# A minibinder at the surface of MarR

The target was the regulatory protein MarR from Marinomonas mediterranea.

Target sequence: MNIKNFGFYITDIKRLMTREFSKGEQTLTPMQARALMYVARFEGIRQRELADRLDIQPIALVRLIDLLTSENLVERRADPSDRRAYRLYLKEDAAPTLEVLKDDVEAINSRALAALNDEEVEQLMYLIEKVHTSFSTPSDQ

Starting binder sequence: GAEEYAEELRQEYYKEFGMNEKQQELFRIIFYALVEEYREMGFKNELSIDLEAVIEAEEFLPYILQ

Predicted starting complex, target first:
Amino acid sequence: MNIKNFGFYITDIKRLMTREFSKGEQTLTPMQARALMYVARFEGIRQRELADRLDIQPIALVRLIDLLTSENLVERRADPSDRRAYRLYLKEDAAPTLEVLKDDVEAINSRALAALNDEEVEQLMYLIEKVHTSFSTPSDQ
Amino acid sequence: GAEEYAEELRQEYYKEFGMNEKQQELFRIIFYALVEEYREMGFKNELSIDLEAVIEAEEFLPYILQ
């Protein structure tokens, strides 16, 4: 069984998908897009909590939110229960950007899987999810 | 500009992790390699590229700090 190219294929496919992402109609980078989508899903999330969920340093998250704020996509609101904390909310102007982003991601996924028929896609997703679950499950408790 | 913004952010990492000059140079080398990679992919906004590169460089901190 030859698995020595597995890591290469995963890394290179990610790189190719990121390249396709750069050609979309939105102008966000992958981390900017992730942050925006997280705020959309968990509106009201604390800024510090978002940094933890993205697995990035708080100092980088502050800069990331500054950029999204400057583009009128998100806003900070003071946390009424903790003066030192901010909660993050979407601006109304974010809706068109989120719609384009969702369409771009869907198109990229479809192109990445275009060589596969429906049965092969179903099996690939089952296997990928199995691997992801195993790899993301804490085993060193 | 964007270079100055990215330099300020890199300086925050140098201070946060107590990097000596060799560690800072390695972090900088990794940062610029990532910037070039995102440029080659087709991203255009320099500030966004620099921030993305610095965030991805965090993945190398365990190697840099040893």
């Amino acid at each position: 069984m030859n698995i020595k190219n597995f890591g290469f294929y995963i890394t290179d496919i990610k790189r190719l998908m990121t390249r396709e992402f750069s050609k979309g109609e939105q102008t966000l980078t992958p981390m900017q897009a992730r942050a925006l989508m997280y705020v959309a899903r968990f509106e009201g999330i604390r800024q510090r909590e978002l940094a933890d969920r993205l697995d990035i340093q708080p100092i980088a998250l502050v800069r990331l939110i500054d950029l999204l704020t400057s583009e009128n996509l998100v806003e900070r609101r003071a946390d009424p229960s903790d003066r030192r904390a901010y909660r993050l909310y979407l601006k109304e102007d974010a809706a068109p950007t989120l719609e384009v982003l969702k369409d771009d991601v869907e198109a990229i996924n479809s192109r990445a899987l275009a060589a596969l028929n429906d049965e092969e896609v179903e099996q690939l997703m089952y296997l990928i999810e199995k691997v992801h679950t195993s790899f993301s499950t804490p085993s060193d408790q | 500009g964007a270079e100055e913004y990215a330099e300020e952010l890199r300086q925050e990492y140098y201070k946060e992790f107590g990097m000596n000059e060799k560690q800072q140079e390695l972090f900088r080398i990794i940062f610029y390699a990532l910037v070039e990679e995102y440029r080659e992919m087709g991203f255009k906004n320099e500030l966004s590229i620099d921030l993305e590169a610095v965030i991805e460089a965090e993945e190398f901190l365990p190697y840099i700090l040893q």

All structures and binding outcomes described here were predicted by computation, and none was measured in an experiment.

## Helix 2 and the glutamates of helix 3

The first trial made the mutation R39E in helix 2 of the binder, where the arginine had no lasting contact with the target. The result was predicted to be a looser binder than the starting design, which remained the working design. E39 did not engage the target either, so contacts offered no explanation. Reversing a charge may have altered the binder's own stability or its longer-range electrostatics.

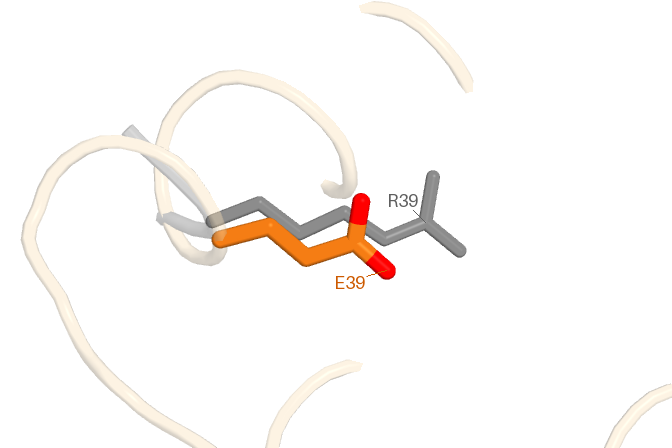
R39E, with no target residue near enough to draw, in the colours used for close-ups: old side chain gray, new side chain orange and any target residues blue. Each close-up shows one of several predicted models, with close polar atoms joined by dashes; the text goes by what most predictions agree on, which may be fewer bonds.

The second trial combined E52Q and E58T in helix 3. Binder E52 lay against target T29, P30 and M31, hydrogen bonding to T29 and the M31 backbone. Binder E58 rested on target I56 and Q57 and bonded to the Q57 backbone. In this variant, the modelled hold on the target was weaker, and neither mutation was kept. Q52 reproduced the glutamate's contacts, whereas T58 had no persistent ones. Binder Y38 came to rest on target T18 and P30, and binder Y13 left target I59. Threonine was probably too short to reach the Q57 backbone, though the lost charge at position 52 could also have mattered.

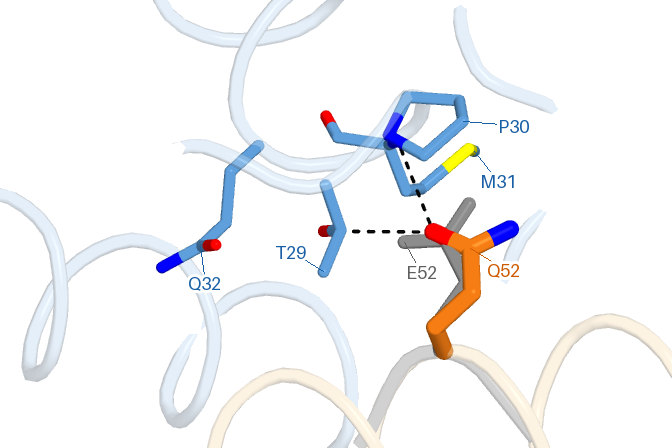
E52Q beside target T29, P30, M31 and Q32.

## Helix 1 at target R63

The third trial introduced E12R, replacing a binder glutamate that formed a salt bridge with target R63. Prediction placed the variant far below the working design, and it was dropped. No reliable bound arrangement emerged, so the new contacts could not be described. The likely cause was that an attraction between opposite charges had become a repulsion between arginines.

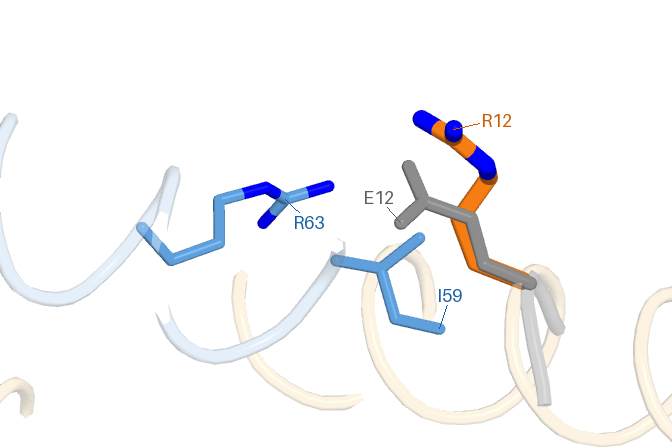
E12R laid onto the earlier design's pose, with target I59 and R63.

The fourth trial changed the same salt-bridging glutamate by E12D. This mutation helped predicted binding, and the variant became the working design. D12 still paired with target R63. Binder E16 gained contact with target I59, while binder Y5 left target R63 and binder Y13 left target Q57. Aspartate carries the same charge on a shorter, less flexible side chain, and it may have held the arginine in a more favorable geometry.

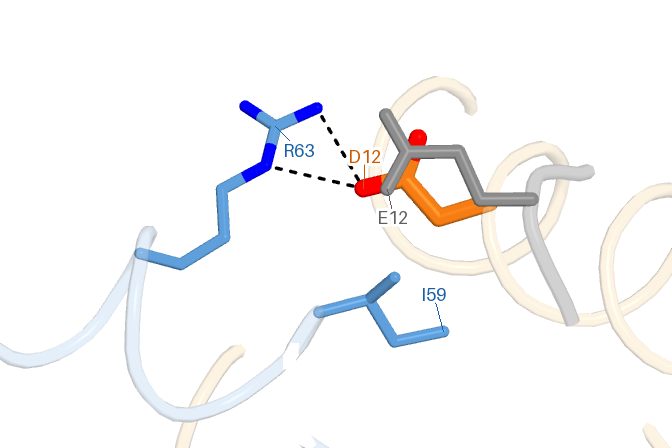
E12D beside target I59 and R63.

## The polar contacts of helices 1 and 3

The fifth trial paired E52Q with E58V, altering the binder glutamates that bonded to target T29 and the backbones of M31 and Q57. The mutant was classed as strongly reducing predicted affinity and was set aside. Its position on the target was uncertain. Valine has no side-chain group for hydrogen bonding, which suggested that the link to the Q57 backbone had been missed, but its effect could not be separated from that of E52Q.

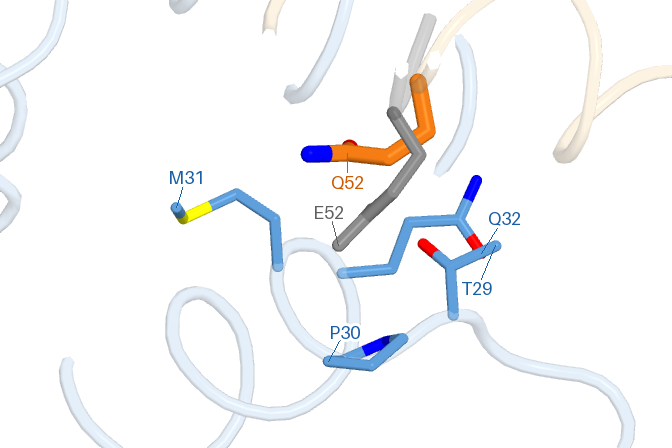
E52Q laid onto the earlier design's pose, with target T29, P30, M31 and Q32.

The sixth trial combined D12S and E58V, removing the binder acids that met target R63 and the backbone of target Q57. The outcome was a far looser binder in the prediction, and the working design stood. Again no dependable pose was found. Serine cannot form a salt bridge and valine cannot replace glutamate's hydrogen bond, so either loss, or both together, could have been responsible.

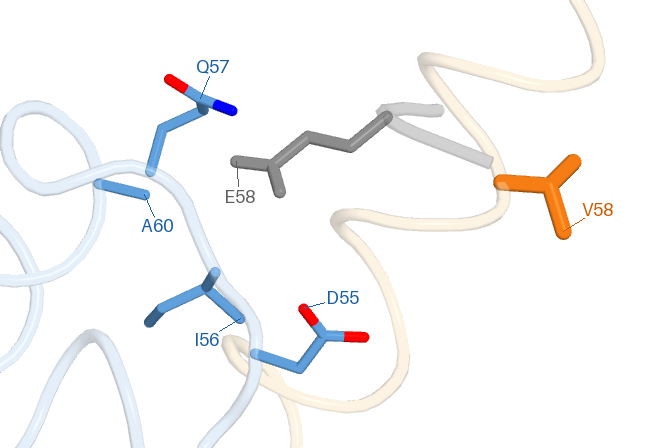
E58V laid onto the earlier design's pose, with target D55, I56, Q57 and A60.

## Packing near target T29 and I59

The seventh trial tested I49L in helix 3, where the binder's isoleucine only grazed target T29. With this mutation the computed hold was weaker, and isoleucine was retained. L49 brushed T29 just as lightly, but binder M41 lost its packing against target R15. The local contacts did not explain the result. Moving the branch point of the side chain may have shifted the packing within the binder.

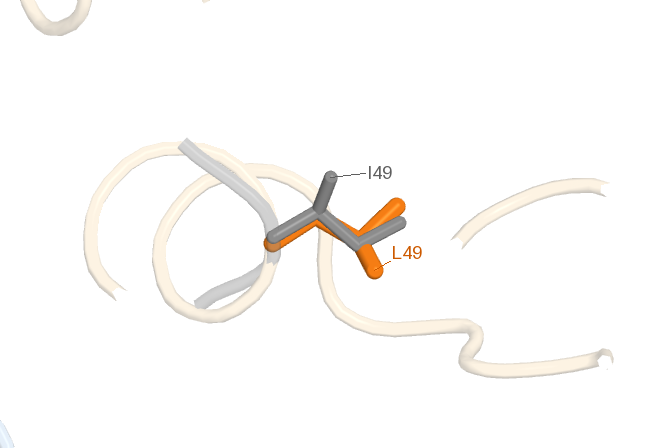
I49L, with no target residue close enough to be drawn.

The eighth trial made Y13L in helix 1, at a binder tyrosine that lay against target I59. The variant was predicted to fall well below the working design and was not carried forward. It could not be placed on the target with confidence. Leucine is hydrophobic but lacks tyrosine's reach, flat ring and hydroxyl, so it may have failed to cover I59 or to support neighboring binder residues.

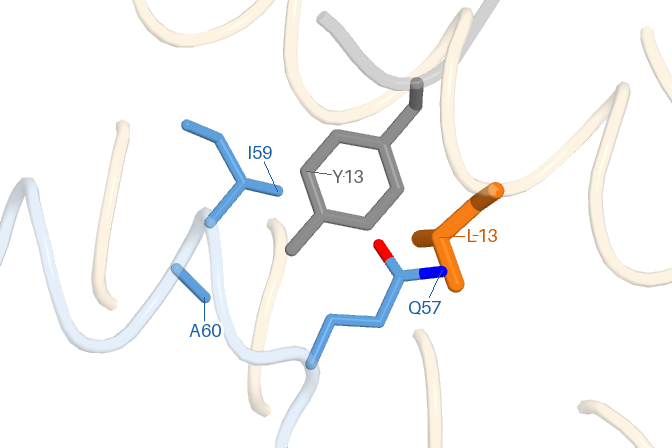
Y13L beside target Q57, I59 and A60.

## The surface around target T18 and Q32

The ninth trial joined M41D and S48Q. Binder M41 packed against target R15 and T18, with its backbone hydrogen bonded to target S22, and binder S48 bonded to target Q32. The pair greatly hurt predicted binding and was discarded. No trustworthy complex was obtained. Aspartate might have seemed a match for R15, but it gave up methionine's long nonpolar surface, and glutamine may have been too large for the serine's place. Neither mutation was tested alone.

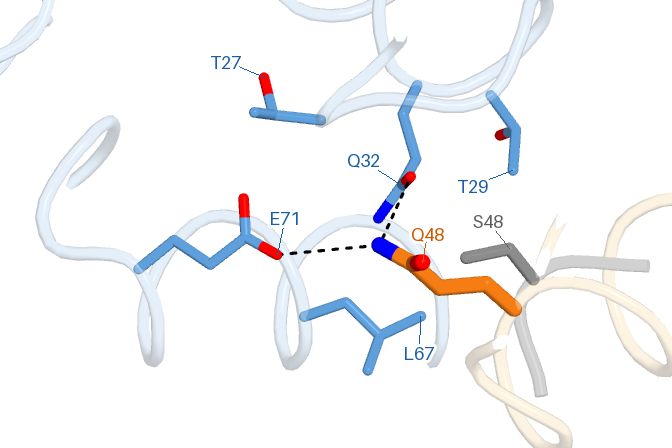
S48Q beside target T27, T29, Q32, L67 and E71.

The tenth trial introduced E37W in helix 2, where the binder's glutamate made only glancing contact with target R15. This mutant was classed as lowering predicted affinity, so E37 stayed. The tryptophan did pack against target R15 and T18, but the added contact brought no net benefit. One possible reason was that a negative charge near the arginine had been worth more than a large ring.

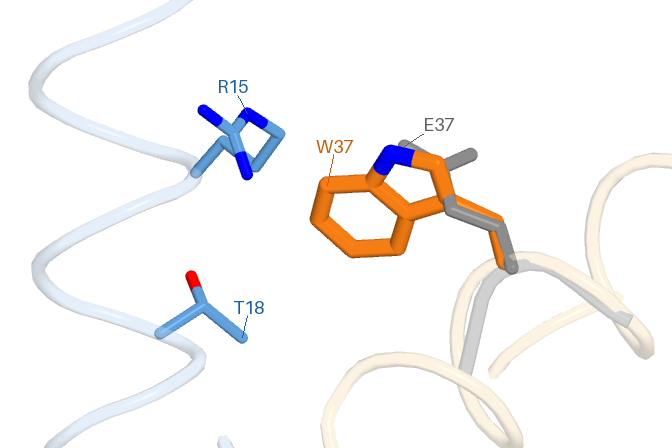
E37W beside target R15 and T18.

## The patches at target Q57 and R63

The eleventh trial made E58Y, replacing the binder glutamate that rested on target I56 and Q57 and bonded to the Q57 backbone. The resulting binder was expected to be much looser than the working design and was rejected. Y58 touched Q57 and formed a hydrogen bond to it, but the backbone bond and the I56 contact were gone. Helix 1 also rearranged its contacts: binder Y5 met target D66 and L67, binder E8 packed against target R63, binder Y13 and E16 left target I59, and binder F17 left target Q57. Apparently a bond to Q57 was not enough without the glutamate's particular geometry or charge.

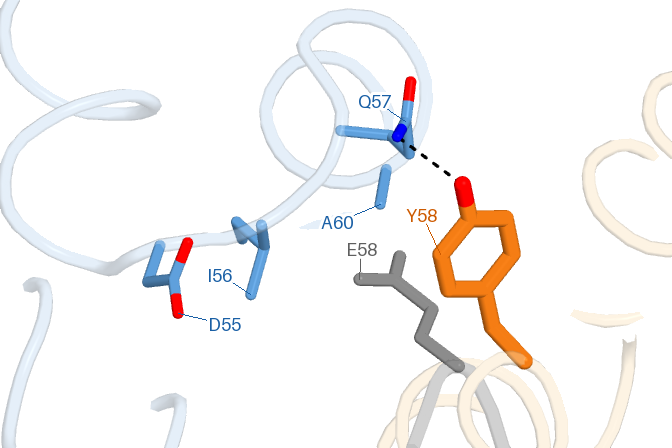
E58Y beside target D55, I56, Q57 and A60.

The twelfth trial combined F17V and E37N. Binder F17 packed against target Q57, and binder E37 lightly touched target R15. The predicted hold of this variant was far weaker, and both original residues were kept. V17 still touched target Q57, now joined by binder Y13, while N37 had no regular target contact. The salt bridge that binder E8 made with target R63 in the working design was lost. The smaller side chain at 17 and the missing charge at 37 were both plausible causes.

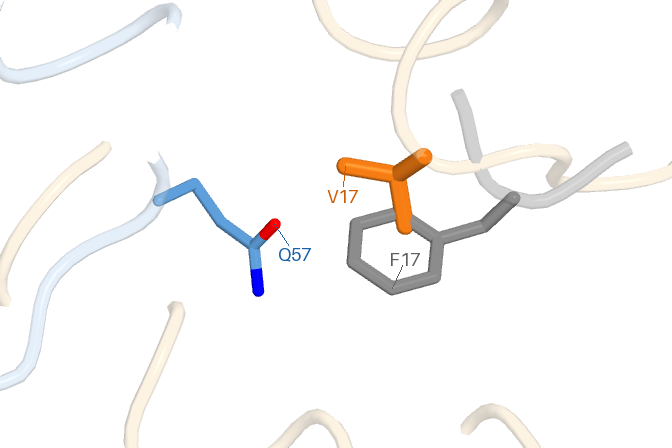
F17V beside target Q57.

The thirteenth trial paired E8L with L51K. Binder E8 formed a salt bridge with target R63, and binder L51 nestled against target R63, L64 and L67. The prediction put the variant far beneath the working design, which was unchanged. The bound arrangement was left unresolved. The pair removed an acid from R63 and put a positive charge beside both that arginine and the target's leucines. Either change could have been costly.

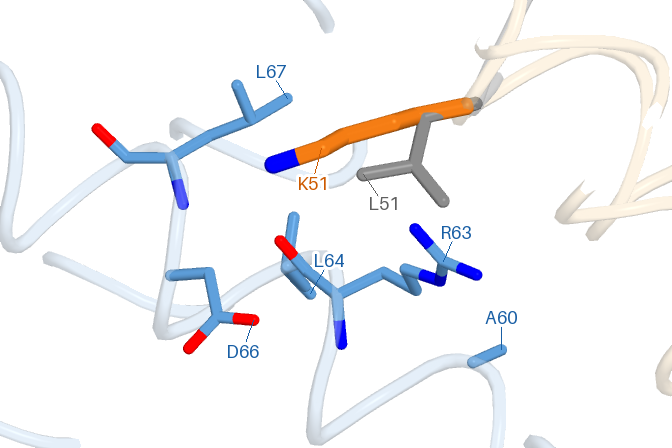
L51K laid onto the earlier design's pose, with target A60, R63, L64, D66 and L67.

The fourteenth trial tested E58W, again at the binder glutamate that touched target I56 and bonded to the backbone of Q57. The mutation severely hurt computed binding and was not adopted. W58 leaned on Q57 but made neither the hydrogen bond nor the I56 contact. Like threonine, valine and tyrosine, tryptophan lacked a carboxylate, suggesting that the site favored a flexible acid able to accept a backbone hydrogen bond.

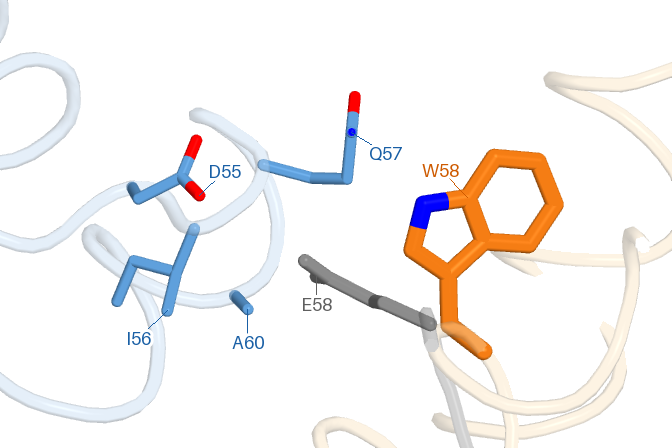
E58W beside target D55, I56, Q57 and A60.

## Helix 1 and its surroundings

The fifteenth trial combined R10L in helix 1 with I29K in helix 2. Neither binder residue had a sustained contact with the target. The mutant was classed as enhancing predicted affinity and became the working design. L10 and K29 also stayed clear of the target, although binder Y5 regained its packing against target R63. The benefit was presumably indirect, perhaps from steadier helices, since leucine and lysine both suit helical structure. It could not be assigned to either mutation alone.

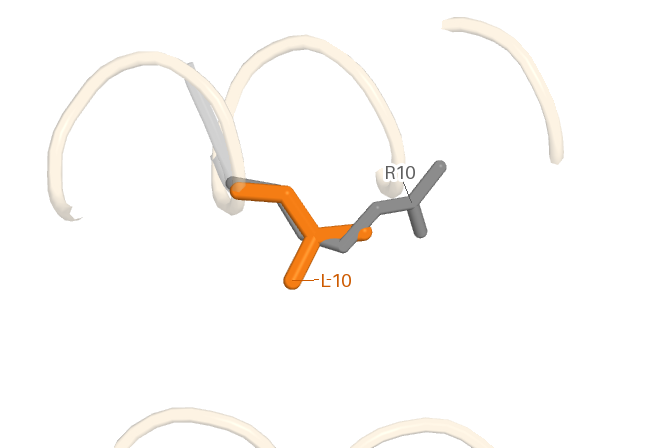
R10L, with no target residue close enough to be drawn.

The sixteenth trial made F17R, at the binder phenylalanine that lay against target Q57. This gave a much looser binder by prediction, and F17 was retained. R17 scarcely reached Q57. Together with the earlier valine variant, the result suggested that a broad aromatic face suited this position better than a small branched side chain or a long charged one.

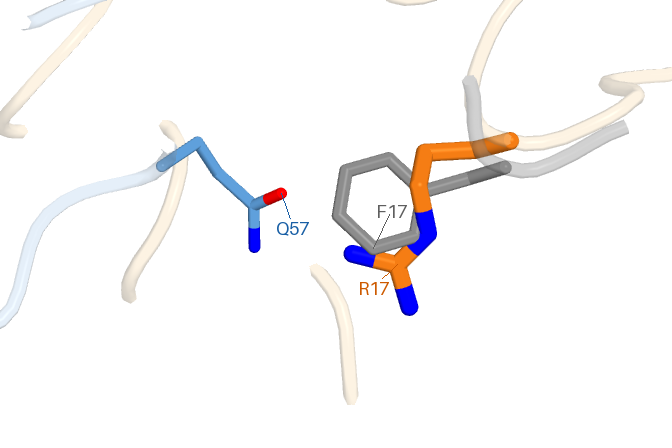
F17R beside target Q57.

## The assembled interface

The best design overall came from the fifteenth trial. It carried R10L, E12D and I29K and was predicted to bind far better than the starting design, with a confidently modelled interface.

Final binder sequence: GAEEYAEELLQDYYKEFGMNEKQQELFRKIFYALVEEYREMGFKNELSIDLEAVIEAEEFLPYILQ

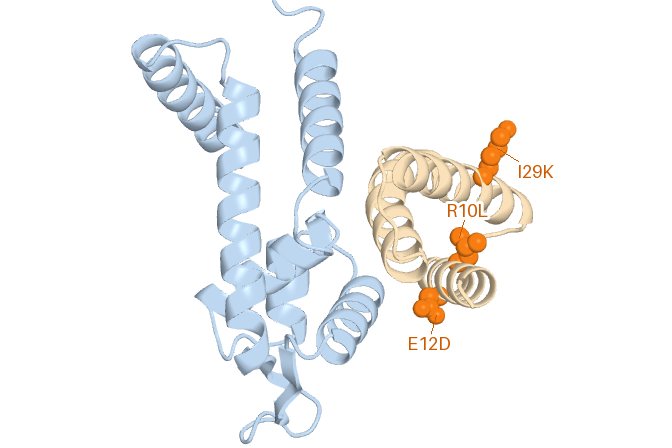
The whole final complex, with the target pale blue, the binder pale orange and the side chains that differ from the start as orange spheres.

The predictions favored acids facing target R63, supplied by binder E8 and D12, with aspartate preferred to glutamate at 12. Binder Y5, L9 and L51 packed around that arginine, and binder L47 and L51 covered target L67. Near target Q57 and I59, the predictions favored aromatic residues at binder positions 13 and 17, and glutamate at 58 to meet the Q57 backbone.

The preferred design also kept binder M41 on target T18, S48 bonded to target Q32, and E52 bonded to target T29 and the M31 backbone. These residues, like E8 and L51, were changed only in pairs, so their individual importance remained uncertain. Binder F43, against target T18, F21, S22, T29 and P30, and binder I55, against target M31, I56 and A60, provided hydrophobic packing that was never varied.

The predictions disfavored positive charge next to target R63, loss of the binder's rings at 13 and 17, and bulky aromatics at 37 or 58. Positions with little or no target contact were not free to vary at will: R39E and I49L each lowered predicted binding, while R10L and I29K together raised it.